Mutating a minibinder against glutamyl-tRNA reductase

The target, from Lentilactobacillus glutamyl-tRNA reductase: MFVIYIGLDFKKLPLDIRENFVFSKSELPAANSALNSEKSILENVILSTCNRTEIYAVVDQIHTGQYYLKRFLARWFNVSLKEIEKFGSYSIKTGRDYSFI

The starting binder, 73 residues long: MNILLKALKAVMKKYEDARIAFVNTKLGLNAVFEPKDPEDKKRIVKALEIAIKNTSDPDDKAELREFIKELQQ

A model of the two together, with the target as the first chain:
Amino acid sequence: MFVIYIGLDFKKLPLDIRENFVFSKSELPAANSALNSEKSILENVILSTCNRTEIYAVVDQIHTGQYYLKRFLARWFNVSLKEIEKFGSYSIKTGRDYSFI
Amino acid sequence: MNILLKALKAVMKKYEDARIAFVNTKLGLNAVFEPKDPEDKKRIVKALEIAIKNTSDPDDKAELREFIKELQQ
Repeated sequence: MFVIYIGLDFKKLPLDIRENFVFSKSELPAANSALNSEKSILENVILSTCNRTEIYAVVDQIHTGQYYLKRFLARWFNVSLKEIEKFGSYSIKTGRDYSFI
Repeated sequence: MNILLKALKAVMKKYEDARIAFVNTKLGLNAVFEPKDPEDKKRIVKALEIAIKNTSDPDDKAELREFIKELQQ
């Protein structure tokens, strides 16, 4: 099992798409379930503030998990996969290491 | 599973003003909460107590108990 991360820091985004990456409290139950339904996504944490969105996912395959995490965001926010790839900050932890901060 | 709970703990300390959602289907956890809201914390502790009762893995039980302690300080 592996942990993957994507962070979207809204200060680094074009203003025209900045608010599109925010999950409201009312949206989060559906978003939580939709992400967990993607292939390779076993467990997930979505963190949303007015300044950033972060996702942590436990995955069975790193590359498959990264693809479906990015695809989820692209579909949820109606943006291209290239935009998610361009503006996201990514990290991968193997084993039981979880120091992401 | 241990990895995700540890990530949750770190995130709660750093982003008190956040909205957080997490899913762990093995443990029957699917929750949304705001860490600074004491009623959300009470609800999450109850969900974690139910997960402890429903898991047979003693390592998972111990980790869930540790997380409850950290939520309650």

Everything said here about binding, structures and outcomes alike, was computed rather than measured.

The site centred on a target strand that included N44, I46 and S48, and the binder's first strand paired with it through the backbones of R19, A21 and A23's starting counterpart, V23. On one side, the binder's first helix covered a largely hydrophobic surface formed by the target's V3, V45, L47, Y56 and Y98. On the other, the binder's two strands met a target helix carrying L28, P29, N32 and N36. Charged target residues, including K25, E43, R52 and E54, bordered the site. Each mutant was made from the best design so far, the working design, and compared with it.

1. When the binder took on K6L and K14H, the predicted result was a loss of binding. In the binder's first helix, K6 had rested against the target's Y98, and leucine reached F100 as well. Position 14 made no lasting target contact with either side chain. The pose shifted: the binder's I3 and A7 gained the target's V45, but I3 left the target's V3, and the binder's L4 left E43 and V45. That rearrangement may have cost more than it gained, though neither mutation could be blamed individually. Both were dropped.

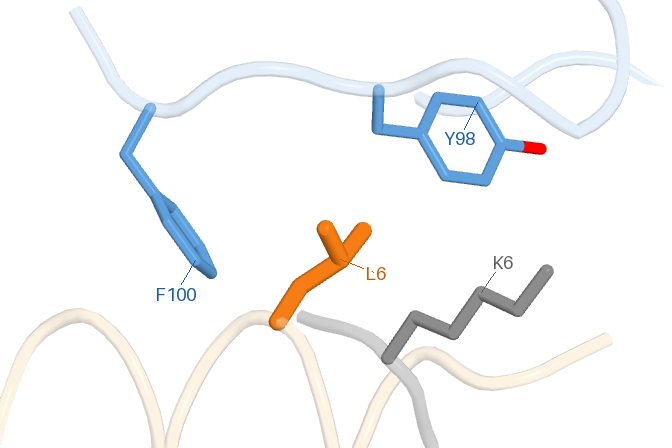
K6L beside the target's Y98 and F100, with the old side chain gray, the new one orange and target residues blue. Throughout, dashed lines are the polar contacts of just the one model drawn; the text follows the consensus of the predictions, so the two can differ.

2. Due to R19E, the modelled interaction was severely undermined. In the binder's first strand, R19 had hydrogen-bonded to the backbone of the target's F23 and lain against K25, while its own backbone paired with S48. With glutamate, no reliable pose emerged. Arginine can donate hydrogen bonds to a backbone carbonyl and glutamate cannot, which probably mattered more than any attraction to K25. Arginine stayed.

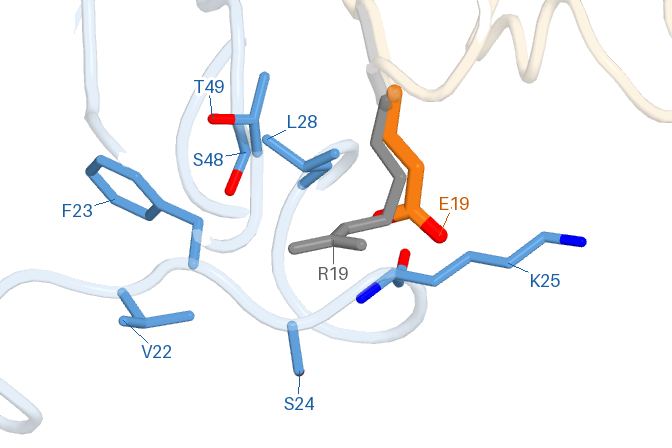
R19E with the target's V22 to K25, L28, S48 and T49.

3. Y15Q gave a far worse binder in the prediction. Y15, in the loop after the binder's first helix, had packed against the target's L47, R52 and E54 and hydrogen-bonded to the charged pair. The mutant could not be placed on the target with confidence. Glutamine can also form hydrogen bonds, so the likely losses were the ring's broad surface and its reach. Tyrosine was retained.

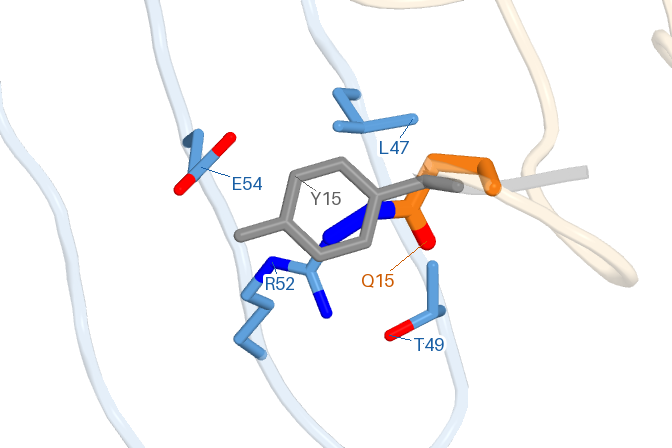
Y15Q among the target's L47, T49, R52 and E54.

4. For N24S, predicted affinity improved over the working design. At the end of the binder's first strand, asparagine had touched and hydrogen-bonded to the target's E43, and serine did the same. A short hydroxyl side chain is a good partner for a carboxylate, but the unchanged contacts did not explain the gain. This mutant became the working design.

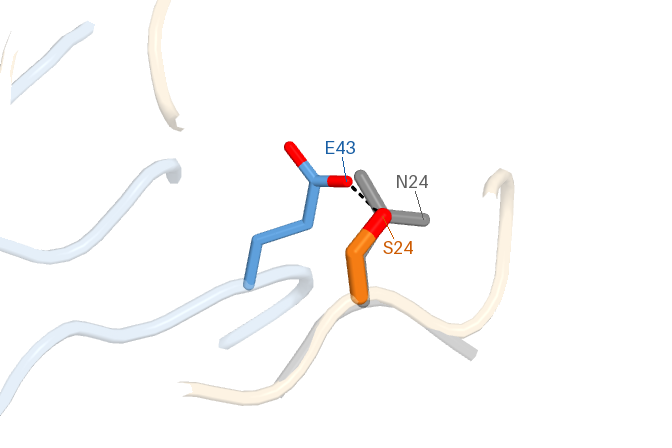
N24S next to the target's E43.

5. With I3M, the binder was expected to lose some binding. Near the start of its first helix, I3 had sat against the target's V3, V58 and Y98. Methionine kept V3 and Y98 and reached the target's M1 and F2, but let go of V58. The flexible chain may have traded a close fit for looser contacts at the target's terminus. It was not kept.

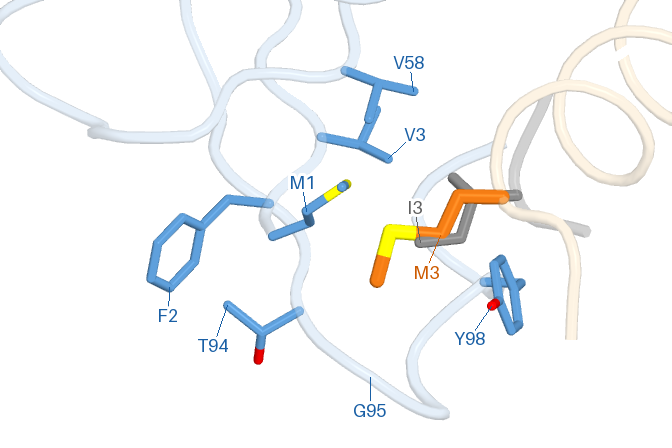
I3M with the target's M1, F2, V3, V58 and Y98 among the surrounding residues.

6. V23A reinforced the computed interaction. In the binder's first strand, valine had touched the target's N32 and N36 while pairing its backbone with N44. Alanine preserved the pairing and the N36 contact but no longer touched N32, and the binder's N30 gained a hydrogen bond to the target's S33. A smaller side chain may have let the binder settle better against this polar face of the target helix. The mutation joined N24S in the working design.

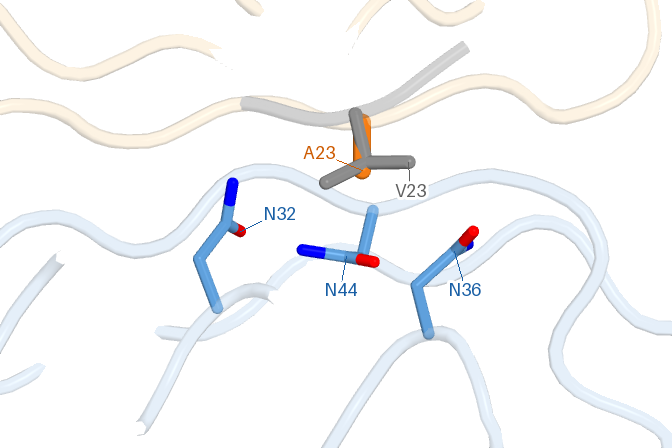
V23A beside the target's N32, N36 and N44.

7. K6Q brought no appreciable change in predicted binding. By now the binder's K6 only grazed the target's I101, whereas glutamine leaned on Y98. Neither the new contact nor the removal of the charge seemed to count for much at this edge of the interface. The working design stayed as it was.

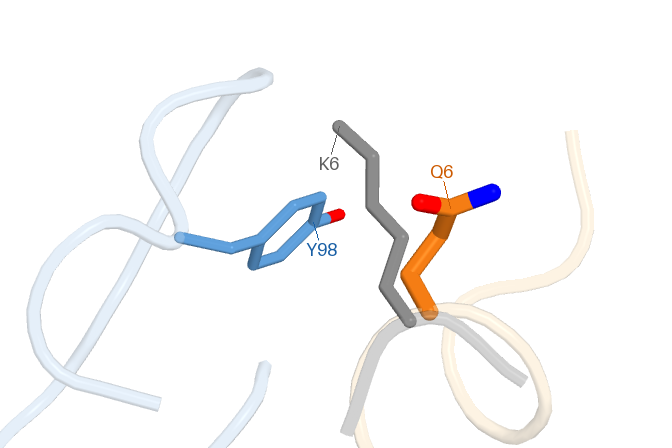
K6Q near the target's Y98.

8. With A31L, predicted affinity declined from the working design. In the binder's second strand, alanine and leucine alike only brushed the target's N32. The differences lay elsewhere: the binder's L4 gained the target's Y56 and V58, its I3 lost V58, and its N30 lost the hydrogen bond to S33. The effect was therefore probably indirect, perhaps through a disturbance of the neighbouring N30. Alanine remained.

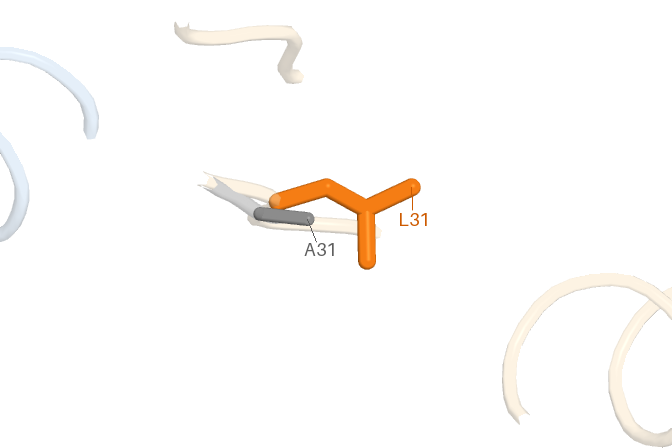
A31L, with no target residue close enough to be drawn.

9. Once the binder took on I3V, the computed result was weaker binding. Valine touched the same target residues as isoleucine had, V3, V58 and Y98, so the contacts alone offered no explanation. Being a carbon shorter, it may have filled the space less well. Since methionine had also fallen short, this patch appeared to prefer isoleucine's particular size and shape, and I3 stayed.

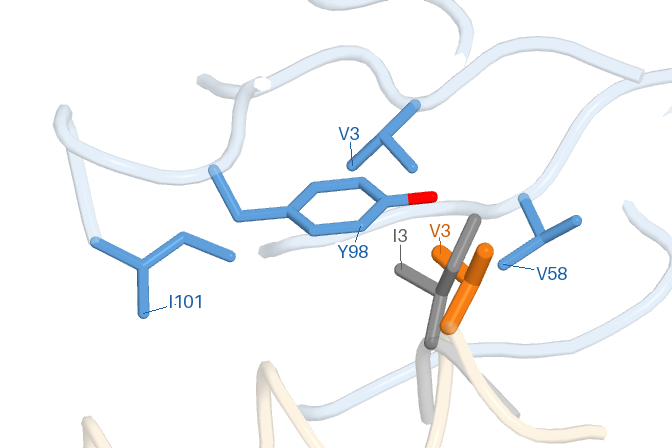
I3V against the target's V3, V58, Y98 and I101.

10. Due to L4M and V32T together, the modelled interaction was strengthened. In the binder's first helix, L4 had touched the target's E43, N44 and V45, while methionine touched only E43. In its second strand, threonine lay against the target's L28 and P29, just as the similarly shaped valine had. The binder's N2 also gained a hydrogen bond to E43, which may have contributed. Neither mutation was tested alone, so the credit belonged to the pair, and both entered the working design.

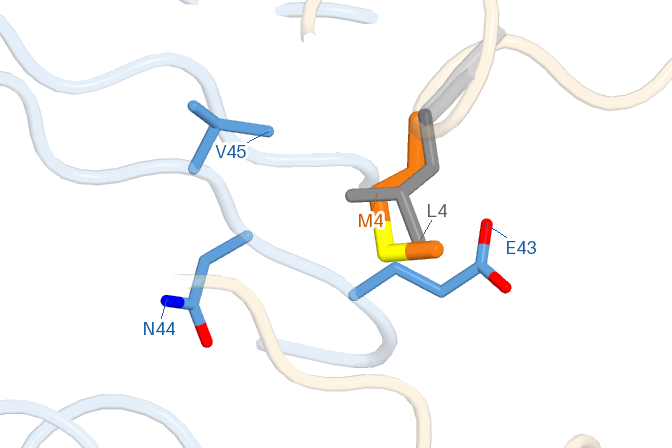
L4M beside the target's E43, N44 and V45.

11. M4E made for a much worse binder, by prediction. Where methionine had packed against the target's E43, glutamate put a negative charge close to another negative charge. The binder's N2 lost its hydrogen bond to E43, although its T25 gained one to the backbone of the target's L42. Repulsion was the likeliest cause of the loss, and methionine was retained.

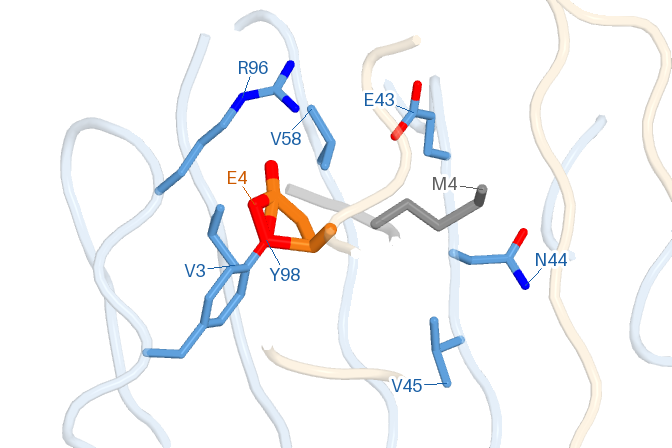
M4E with the target's E43, N44 and V45 among the nearby residues.

12. For A7I with K14Q, predicted affinity did not depart noticeably from the working design. In the binder's first helix, A7 had touched the target's Y56, and isoleucine extended to V45 and I101 too. Position 14 again had no persistent target partner. Either the added hydrophobic contact was worth little or the two mutations offset each other. Neither was carried forward.

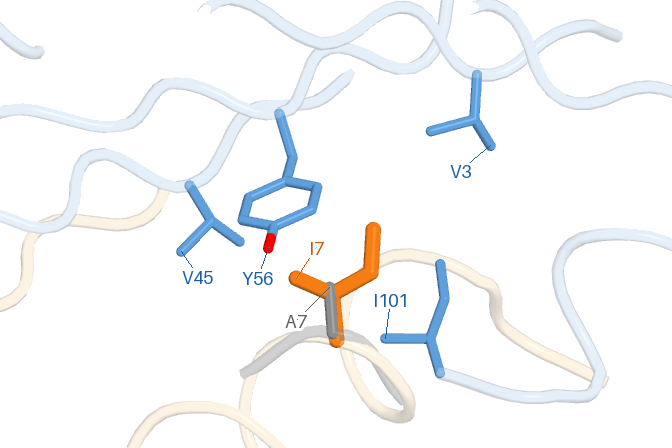
A7I among the target's V3, V45, Y56 and I101.

13. With A31F on the binder, the expected result was essentially unchanged binding. Like alanine, phenylalanine scarcely reached the target's N32. Contacts shuffled along the binder's first helix: M4 gained the target's N44, Y56 and A57, while I3 lost V58, A7 lost Y56 and L8 lost V45. Since this large ring was tolerated, bulk alone could not explain the earlier result with leucine. Here the bond from the binder's N30 to the target's S33 survived, which might account for the difference. The working design kept alanine.

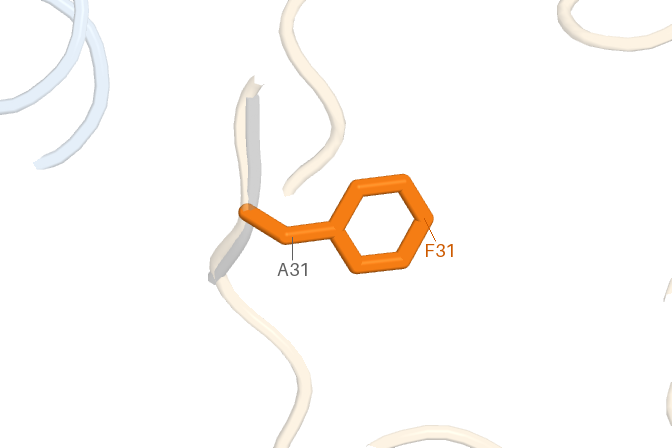
A31F, with no target residue near enough to appear.

14. A7I alone left the computed interaction about where it was. The binder's isoleucine again added the target's V45 and I101 to alanine's contact with Y56. The position evidently had room for a larger hydrophobic side chain but gained nothing clear from it. By comparison, K14Q had probably been close to neutral too. A7 stayed.

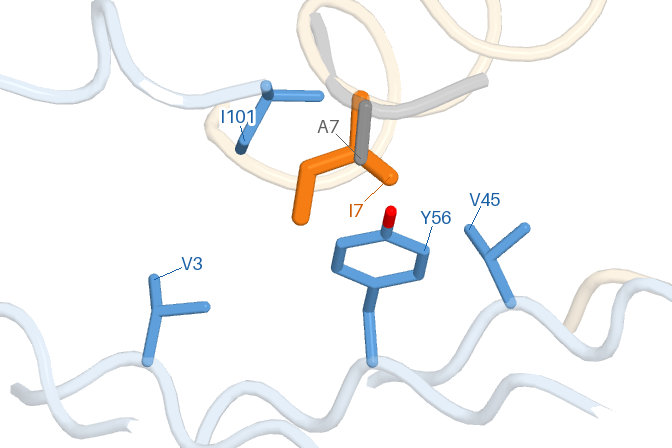
A7I on its own, with the target's V3, V45, Y56 and I101.

15. F22W produced a far poorer binder in the model. In the binder's first strand, F22 had hydrogen-bonded through its backbone to the target's N32, and the mutant found no convincing pose. Tryptophan could offer the same backbone, so that contact did not explain the result. Its larger ring may have disrupted the packing around the paired strand. Phenylalanine was kept.

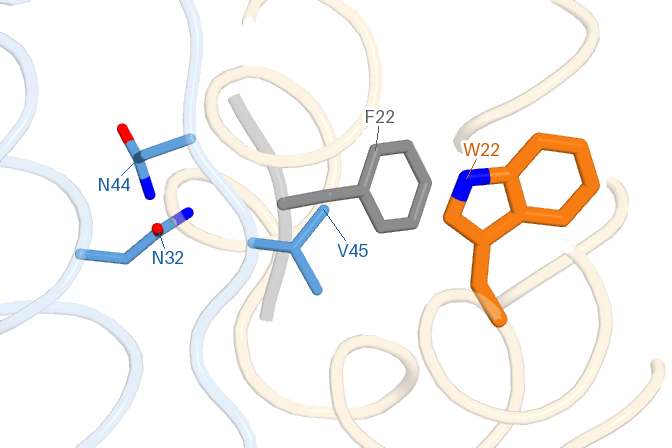
F22W, laid onto the earlier design's pose, with the target's N32, N44 and V45.

16. For K6M, predicted affinity stayed roughly level with the working design. The binder's lysine had only skimmed the target's Y98 and I101, while methionine packed against Y98. As with glutamine, firmer contact with that ring brought no evident benefit, and the mutation was not adopted.

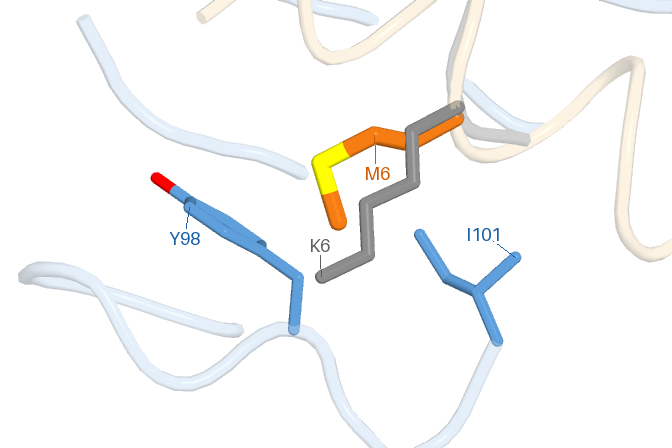
K6M near the target's Y98 and I101.

The best design overall was mutant 10, carrying L4M, V23A, N24S and V32T. It was predicted to bind far better than the starting binder, with a confidently modelled interface.

Its sequence: MNIMLKALKAVMKKYEDARIAFASTKLGLNATFEPKDPEDKKRIVKALEIAIKNTSDPDDKAELREFIKELQQ

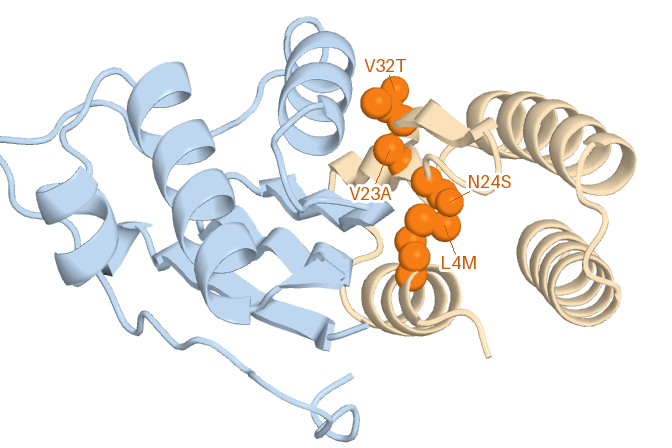
The final complex, with the target pale blue, the binder pale orange and the side chains that differ from the start as orange spheres.

So what did this target want? The predictions favored a binder strand paired with the target's N44, I46 and S48, with arginine at binder position 19 to reach the backbone of the target's F23, and phenylalanine at 22. They favored small side chains further along: alanine at 23, facing the target's N36, and serine at 24, bonded to its E43. On the hydrophobic surface, they preferred isoleucine at binder position 3, against the target's V3, V58 and Y98, and tyrosine at 15, which in the final model lay on L47 without its original hydrogen bonds. Methionine at 4 and threonine at 32 were favored as a pair.

The predictions argued most strongly against glutamate at binder position 4, beside the target's E43, and against glutamate at 19, glutamine at 15 and tryptophan at 22. They also disfavored methionine or valine at 3, leucine at 31, and the combination of K6L and K14H. Extra contact from binder positions 6 and 7 earned no predicted gain, so the fit of a side chain appeared to matter more than how much of the target it touched.